Tuning a nanobody against a Capsicum PLAT domain protein

The target is a PLAT domain-containing protein from Capsicum: MGVAQVNQFWFHLMFILLSASISSISGDETNNCIYTAYVRTGPFDEDATDSKITLTLYDASGHGIRINNLVTWGGLMGKGYNYFERENLDMFSGKGPCLNGTICKMVLASDGTGRNHEWFCNYVEVTSTGAHKRCSQQLFTVDQWLSTNRSPYQLSATRNNCRRMSDEQQPLYDSESNHVVDVI

The starting nanobody, numbered sequentially along the chain: EVQLQASGGGLVQAGGSLRLSCAASGRTSNLFITAWFRQAPGKEREFVTAIALNDGTTSYTDSVKGRFTISRDNAKNTVYLEMNSLKPEDTAVYYCATTRQYYYDLSSDEDDYDYWGQGTQVTVSS

Modelled complex:
């Protein structure tokens, strides 16, 4: 009775099938990065928002990623947590395709909806990392209302640092601010 | 600089199947989403399906769910649309399009698509 030989054959066959499945999947995930956005809401009364917040990021070539709703995309706190409350430092994290260039431009937008729909954002800091990639960190100072009723009366903020980032004579800008730390 | 070539259209009887291909050439390293749109005679162009090139995430319009399957072969810079259980109302010119931006909702808005292929005709007879 060749039971032992049959068991060995079944183990090899199962292993081959598992290996084939893994091989067909692994190639699709090698160009993915993890993005994390740290968002500071200001210290003012009535500066919190229930609005949908969109964050769009660009490299110097104009390629980019649009995150149409930060909370649903990358909010990790439990159900009922109030993001974008006064003095919050909120963290949002998610997987997406890697950009070839360094993120240097940001558009932050509110859809102006909800009971609390005026928002003051101090800053957005974006980090990215991926397989075989160094950690990248970029700070965008915003210090602006996103509101139709408060100066500058805009629901969006654009911050474009791409010319600074491409300038070789500014290599220490982010290093001295603790934001360009390659700890990995 | 990016050129898209849609192919695989033809005439088929209702209930039949076709496979469309969208081959990209040129500077393809910064493309993120490929979608199929279609335009029937006398109608506006409409979204059919999209695929994210980085991880294969898909989106489908309701009328094709369960019948159409989008897939990708990144090594060949080609996206496929497998169309099964075809109906006369699927008759249209099918266009593929791709983006230089990544949209987490896999956008169904044709204005978000940067490069467009020539169409390929699909005709489904009764």
């Amino acid at each position: 009775m060749g039971v032992a030989q049959v068991n060995q054959f079944w183990f090899h066959l199962m292993f081959i099938l598992l290996s084939a499945s893994i091989s067909s999947i692994s190639g699709d995930e090698t160009n993915n990065c993890i993005y994390t956005a740290y968002v500071r809401t200001g210290p003012f009364d009535e500066d919190a928002t229930d609005s949908k917040i969109t964050l769009t990021l660009y490299d110097a070539s104009g390629h980019g990623i649009r995150i149409n709703n930060l909370v649903t995309w990358g909010g990790l706190m439990g159900k009922g947590y109030n993001y974008f409350e006064r003095e919050n430092l909120d963290m949002f994290s998610g997987k997406g395709p890697c950009l070839n260039g360094t993120i240097c431009k940001m558009v932050l937008a509110s859809d102006g909806t909800g009971r609390n729909h005026e928002w003051f954002c101090n800053y957005v800091e974006v980090t990215s990392t991926g397989a075989h990639k160094r950690c990248s960190q970029q700070l965008f100072t915003v210090d602006q209302w996103l509101s139709t009723n408060r100066s500058p009366y805009q629901l969006s903020a654009t911050r474009n640092n791409c010319r600074r980032m491409s300038d070789e004579q500014q290599p220490l800008y982010d290093s001295e601010s603790n934001h360009v730390v390659d700890v990995i | 600089e990016v050129q898209l070539q849609a192919s695989g259209g033809g005439l088929v009887q209702a209930g039949g199947s076709l496979r469309l291909s969208c081959a990209a050439s040129g500077r393809t390293s910064n493309l993120f989403i490929t979608a199929w749109f279609r335009q029937a005679p006398g109608k506006e162009r409409e979204f059919v399906t999209a695929i994210a090139l980085n991880d294969g995430t898909t989106s489908y319009t309701d009328s094709v769910k369960g019948r159409f399957t989008i897939s990708r072969d990144n090594a060949k810079n080609t996206v496929y649309l497998e169309m099964n259980s075809l109906k006369p109302e699927d008759t249209a010119v099918y266009y593929c399009a791709t983006t230089r931006q990544y949209y987490y909702d896999l956008s169904s808005d044709e204005d978000d698509y940067d490069y467009w292929g020539q169409g390929t005709q699909v005709t489904v007879s009764s």

All structures and binding outcomes here are computer predictions, not measurements.

Round 1 changes the binder at Asn30→Thr in CDR1, Asp55→Tyr in CDR2 and Tyr104→Trp in CDR3. Asn30 touches target His63 and hydrogen bonds to target Asn100, while Asp55 only grazes the surface. Tyr104 nestles among target Ile65, Ile67, Trp73, Lys95 and Gly96, hydrogen bonding to Trp73 and the Lys95 backbone and pairing backbones with Arg66. The calculation strongly disfavors the variant and finds no reliable binding mode. Tryptophan may be too bulky here, though any of the changes could be responsible.

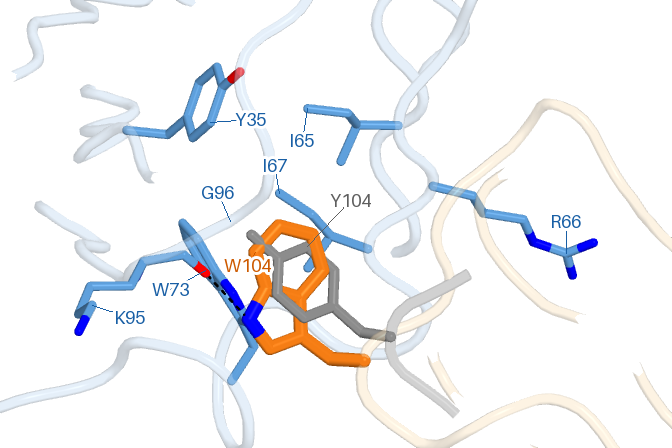
Tyr104→Trp near target Ile65, Ile67 and Trp73, with the old side chain gray, the new one orange and target residues blue. The close-ups each come from a single predicted structure, whose polar contacts are dashed; the text counts only contacts that most of the models share.

Round 2 tries Ser29→Tyr and Phe32→Leu in CDR1, plus Tyr104→Phe. Ser29 has no lasting contact, Phe32 rests on target Pro97 and Leu99, and Tyr104 sits as before. This set is disfavored. Tyr29 stays unengaged, Leu32 loses Leu99, and Phe104 keeps the packing but lacks the hydroxyl to bond with Trp73 and Lys95. Either loss could matter.

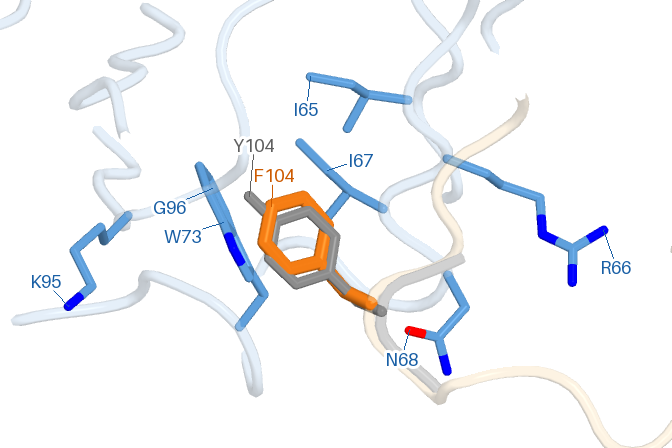
Tyr104→Phe with target Ile65, Ile67, Trp73 and Lys95.

Round 3 makes one CDR3 change, Gln101→Phe. The glutamine lies against target Tyr58 and Gly64 and hydrogen bonds to the Gly64 backbone. The calculation favors the change, giving a new parent sequence. The ring adds contacts with target Thr56, His63, Ile65 and Arg66. Nonpolar packing apparently outweighs losing both that hydrogen bond and the salt bridge from binder Asp112 to Arg66.

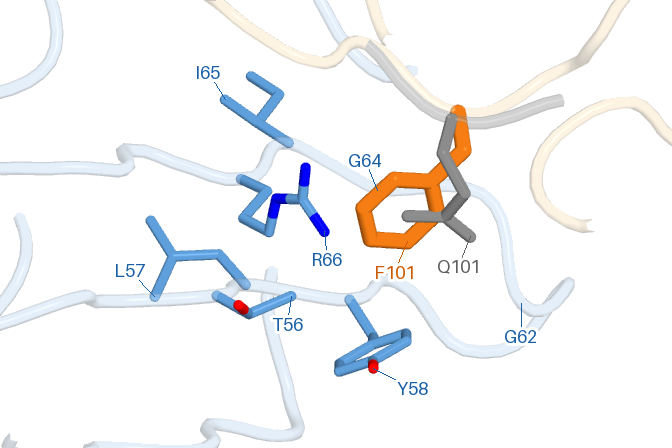
Gln101→Phe with target Thr56, Tyr58, Gly64 and Ile65.

Round 4 combines Asn30→Arg, Asn54→His in CDR2 and Tyr103→Asp in CDR3. Asn30 bonds to target Asn100, Asn54 bonds to target Asn32 and touches Pro97, and Tyr103 leans on Arg66. The combination is favored and becomes the parent sequence. Arg30 lies against target His63 and Asn100, His54 keeps only Pro97, and Asp103 adds a salt bridge to Arg66 and a hydrogen bond to Asn68. Binder Asp112 regains its bridge to Arg66 as Asp105 loses its own. Charge pairing may help, but the credit cannot be divided.

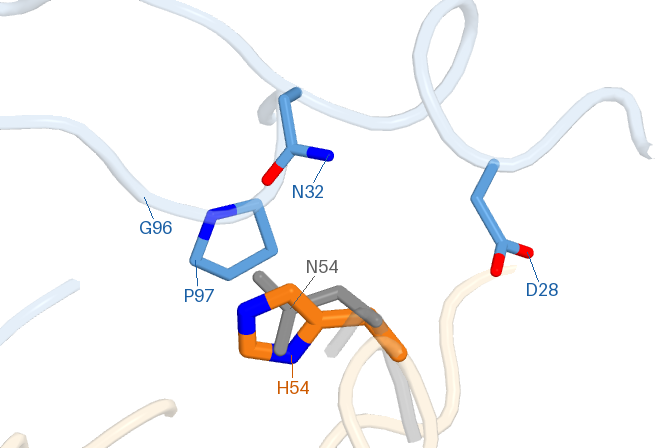
Asn54→His with target Asp28, Asn32 and Pro97.

Round 5 tests Tyr102→Phe. This CDR3 tyrosine packs against target Ile65 and Pro97, and its backbone pairs with Gly64 and Arg66 like a neighboring strand. The calculation is indifferent, so the parent sequence stays. Phenylalanine preserves all those contacts, suggesting the hydroxyl is dispensable.

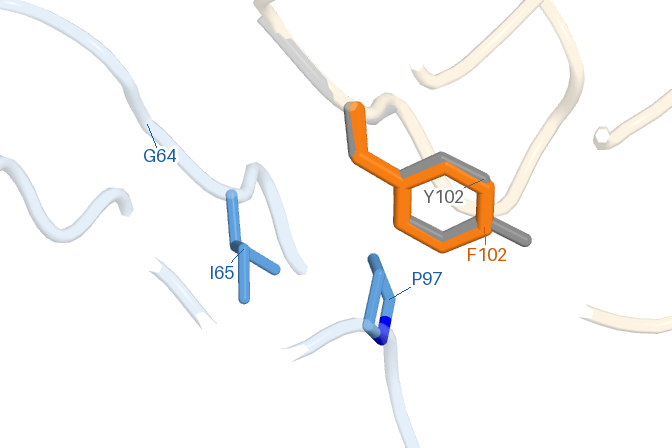
Tyr102→Phe with target Gly64, Ile65 and Pro97.

Round 6 brings Phe32→Tyr, Asp103→Lys and, also in CDR3, Ser107→Gln. Phe32 covers target Pro97 and Leu99, Asp103 bonds to Arg66 and Asn68, and Ser107 just brushes Arg66. The result is heavily disfavored. Tyr32 keeps its packing and Gln107 has no steady partner. Lys103 loses both polar bonds and puts a positive charge beside target Arg66, making repulsion a plausible cause.

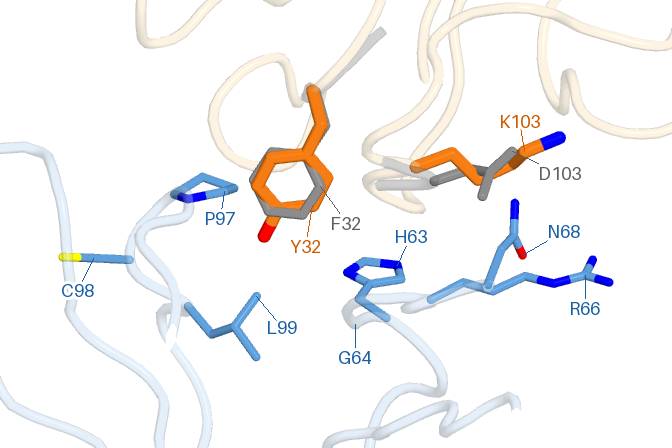
Phe32→Tyr and Asp103→Lys with target Arg66, Asn68, Pro97 and Leu99.

Round 7 alters CDR3 with Asp103→Arg, Tyr104→Glu and Asp112→Glu. Both aspartates bridge to target Arg66, and Tyr104 fills its niche by Ile65, Ile67 and Trp73. This is strongly disfavored, and the binder shifts position. Glu112 keeps its bridge, but Arg103 merely touches Arg66, and Glu104 retains only Trp73, losing the backbone pairing. Like charges side by side and an acid in a largely nonpolar niche are both likely liabilities.

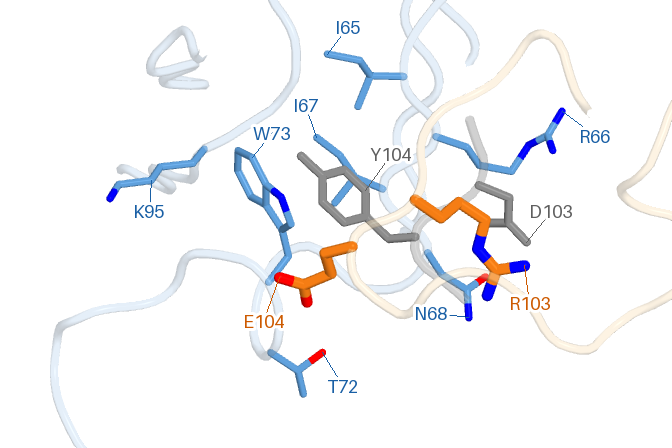
Tyr104→Glu and Asp103→Arg with target Ile65, Arg66, Ile67 and Trp73.

Round 8 is Tyr102→Asn alone, replacing the ring that lies on target Ile65 and Pro97. The calculation comes down hard against it and gives no dependable pose. Asparagine could in principle make the same backbone bonds, so with phenylalanine tolerated, the ring's packing is probably what holds this stretch in place.

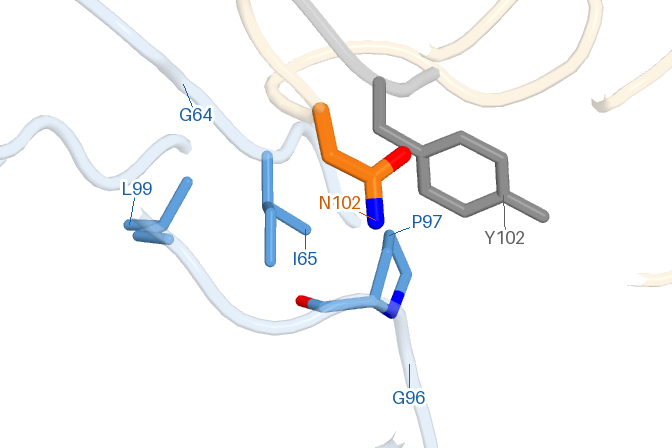
Tyr102→Asn, overlaid on the parent's pose, with target Gly64, Ile65 and Pro97.

Round 9 makes the single change Tyr104→Leu, at the residue wedged among target Ile65, Ile67, Trp73 and Lys95. It is sharply disfavored, with no trustworthy placement of the binder. Hydrophobicity alone seems insufficient, since leucine lacks tyrosine's flat face, reach and hydroxyl.

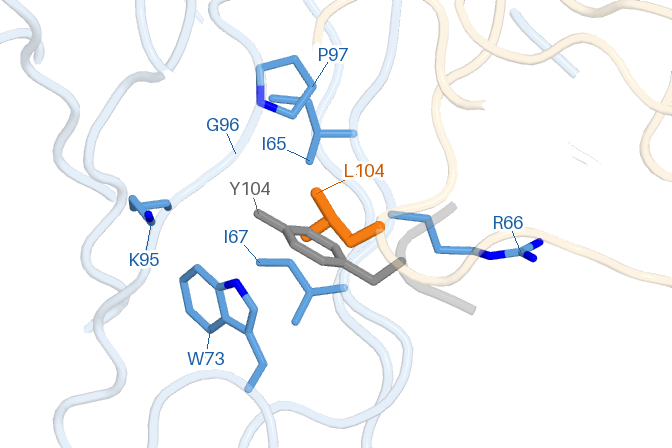
Tyr104→Leu with target Ile65, Ile67, Trp73 and Lys95.

Round 10 groups Phe101→Val, Asp103→Tyr and Asp114→Lys, all in CDR3. Phe101 now touches target Thr56, Tyr58, Gly64 and Arg66, Asp103 bonds to Arg66 and Asn68, and Asp114 has no regular contact. The calculation favors this variant, which takes over as the parent sequence. Val101 packs against Tyr58, Gly64 and Ile65. The restored Tyr103 rests on Arg66, binder Asp105 recovers its salt bridge there, and binder Arg30 reaches target Leu99. An acid at 103 thus looks optional, perhaps because Asp105 can substitute. Lys114 stays unengaged, so contacts reveal no role for it.

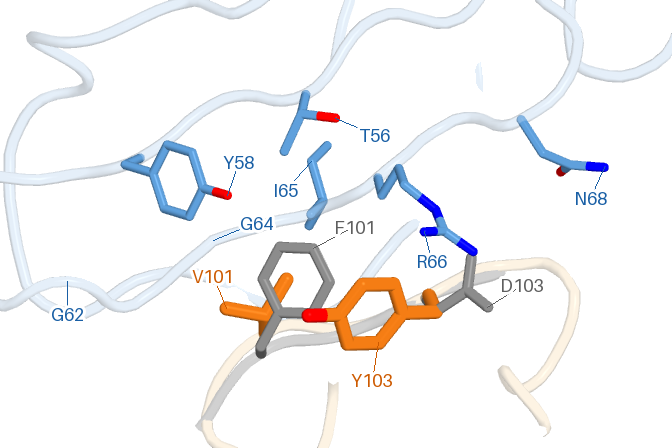
Phe101→Val and Asp103→Tyr with target Tyr58, Gly64, Ile65 and Arg66.

Round 11 tries Val101→Phe by itself, where valine meets target Tyr58, Gly64 and Ile65. In this setting phenylalanine is disfavored. It touches more of the target, adding Thr56, His63 and Arg66, but binder Arg30 loses target Leu99 and binder Arg100 loses its backbone bond to Gly64. The ring beat glutamine earlier, yet compact, strand-friendly valine seems to let its neighbors settle better.

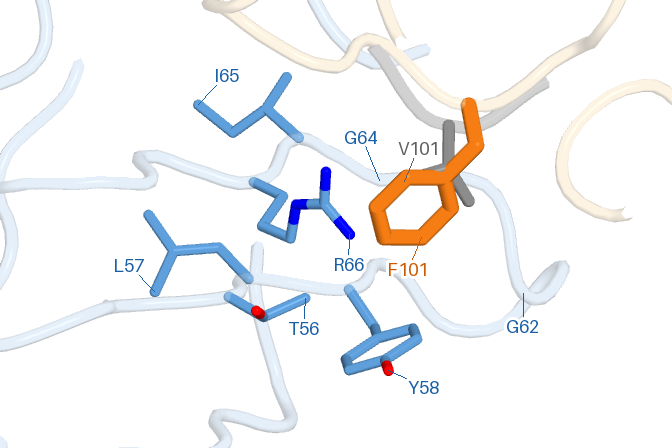
Val101→Phe with target Thr56, Tyr58, Gly64 and Arg66.

Round 12 applies Tyr102→Ala, Tyr104→Leu and Asp105→His. The tyrosines pack on target Ile65 and pair with the Arg66 backbone, while Asp105 bridges to Arg66 and touches Asn68. The calculation strongly disfavors the set and cannot place it reliably. Leu104 was already damaging alone, and removing the other ring and the acid probably adds to that.

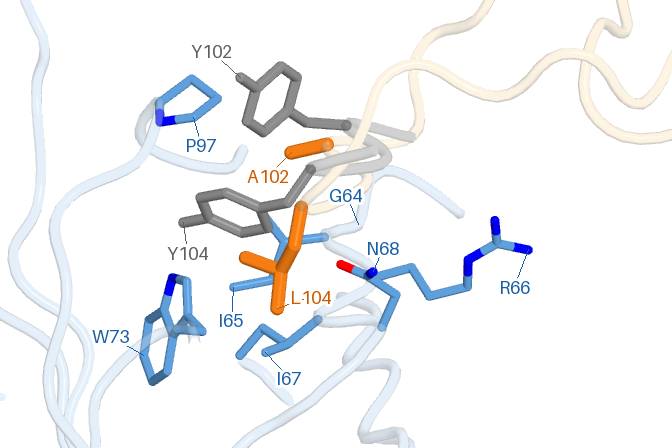
Tyr104→Leu and Tyr102→Ala, overlaid on the parent's pose, with target Ile65, Arg66, Trp73 and Pro97.

Round 13 introduces Tyr102→Leu, Tyr103→Phe and Asp112→Tyr. Tyr102 lies on target Ile65 and Pro97, Tyr103 on Arg66, and Asp112 bridges to Arg66. This is heavily disfavored, leaving no credible pose. A need for a ring at 102 would explain it, though the lost salt bridge may contribute.

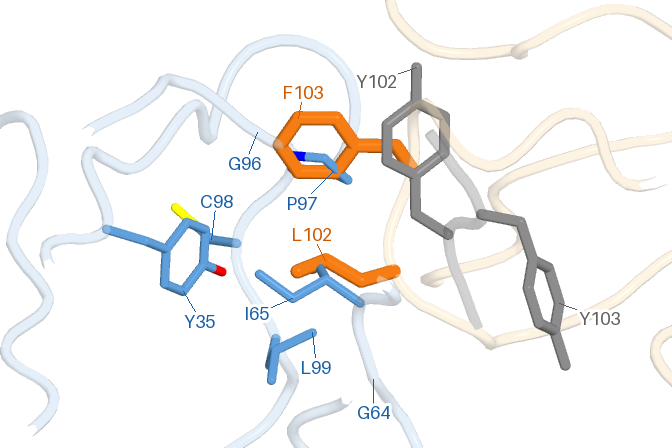
Tyr102→Leu and Tyr103→Phe, overlaid on the parent's pose, with target Gly64, Ile65 and Pro97.

Round 14 pairs Ala52→Leu and His54→Ser in CDR2 with Val101→Phe. Ala52 has no steady target contact, His54 touches target Pro97, and Val101 sits by Tyr58, Gly64 and Ile65. The variant is strongly disfavored and its pose is uncertain. Phe101 alone cost less, so the CDR2 changes probably add harm, perhaps by reshaping that loop.

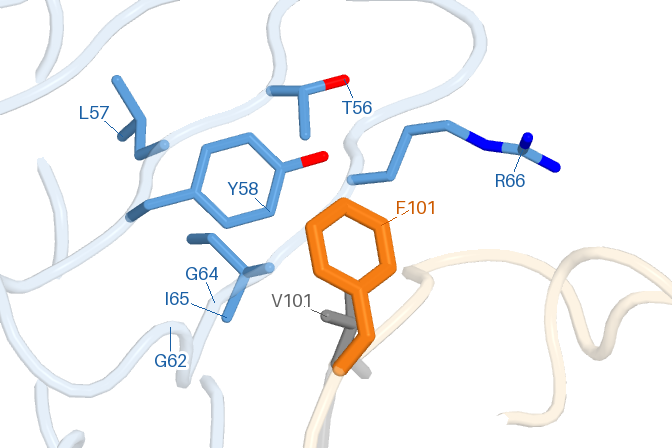
Val101→Phe, overlaid on the parent's pose, with target Tyr58, Gly64 and Ile65.

Round 15 makes Leu53→Val in CDR2, Asp105→Val and Asp112→Asn. Leu53 has no lasting contact, and both aspartates bridge to target Arg66. The calculation disfavors this by a wide margin, and the pose moves. Val105 keeps only target Asn68, while Val53 and Asn112 have no steady partners. Leaving Arg66 without either acid is the likeliest cause.

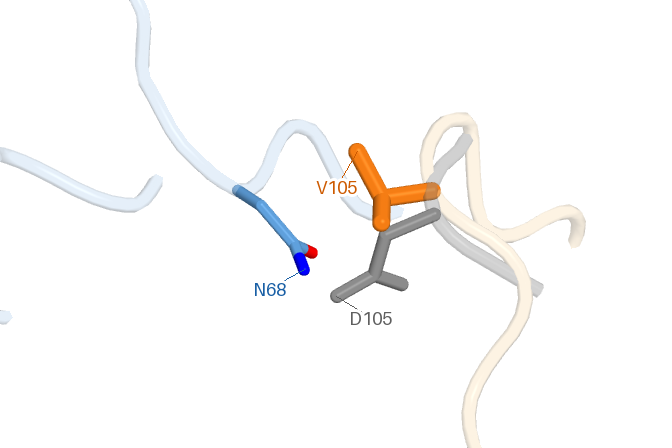
Asp105→Val beside target Asn68, with the parent overlaid on the new pose.

The best design is the parent sequence from round 10, which carries Asn30→Arg, Asn54→His, Gln101→Val and Asp114→Lys and is strongly favored over the start, with a confidently predicted interface: EVQLQASGGGLVQAGGSLRLSCAASGRTSRLFITAWFRQAPGKEREFVTAIALHDGTTSYTDSVKGRFTISRDNAKNTVYLEMNSLKPEDTAVYYCATTRVYYYDLSSDEDDYKYWGQGTQVTVSS

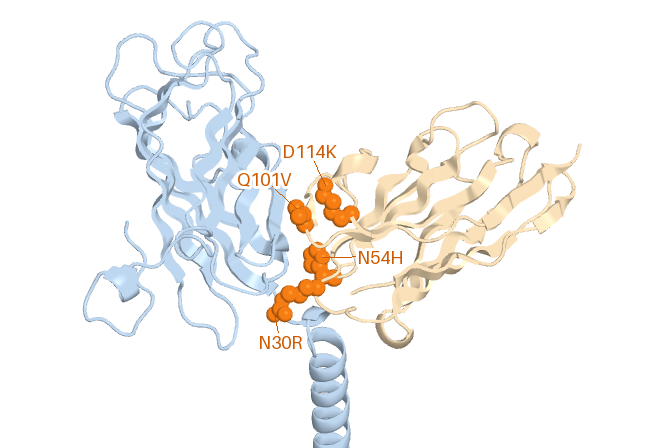
The final complex, with the target pale blue, the binder pale orange and side chains that differ from the start as orange spheres.

The predictions favor a CDR3 that pairs its backbone with target Gly64 and Arg66 and is anchored by two aromatic side chains. Binder position 102 suits Tyr or Phe against target Ile65 and Pro97. Position 104 prefers tyrosine beside target Ile65, Ile67 and Trp73, as every variant replacing it fared worse. At 101, a nonpolar side chain suits the patch by target Tyr58, with valine ahead of phenylalanine. Target Arg66 appears to want nearby acids, supplied by binder Asp105 and Asp112, with Tyr or Asp at 103. Around the edge, the favored design rests Phe32 and His54 on target Pro97 and Arg30 on target His63, Leu99 and Asn100, though none was tested alone and Arg30 sits near the like-charged target Lys133. The things to avoid are nonaromatic residues at 102 or 104 and, on evidence from combined changes only, a positive charge at 103 or the loss of both acids facing Arg66.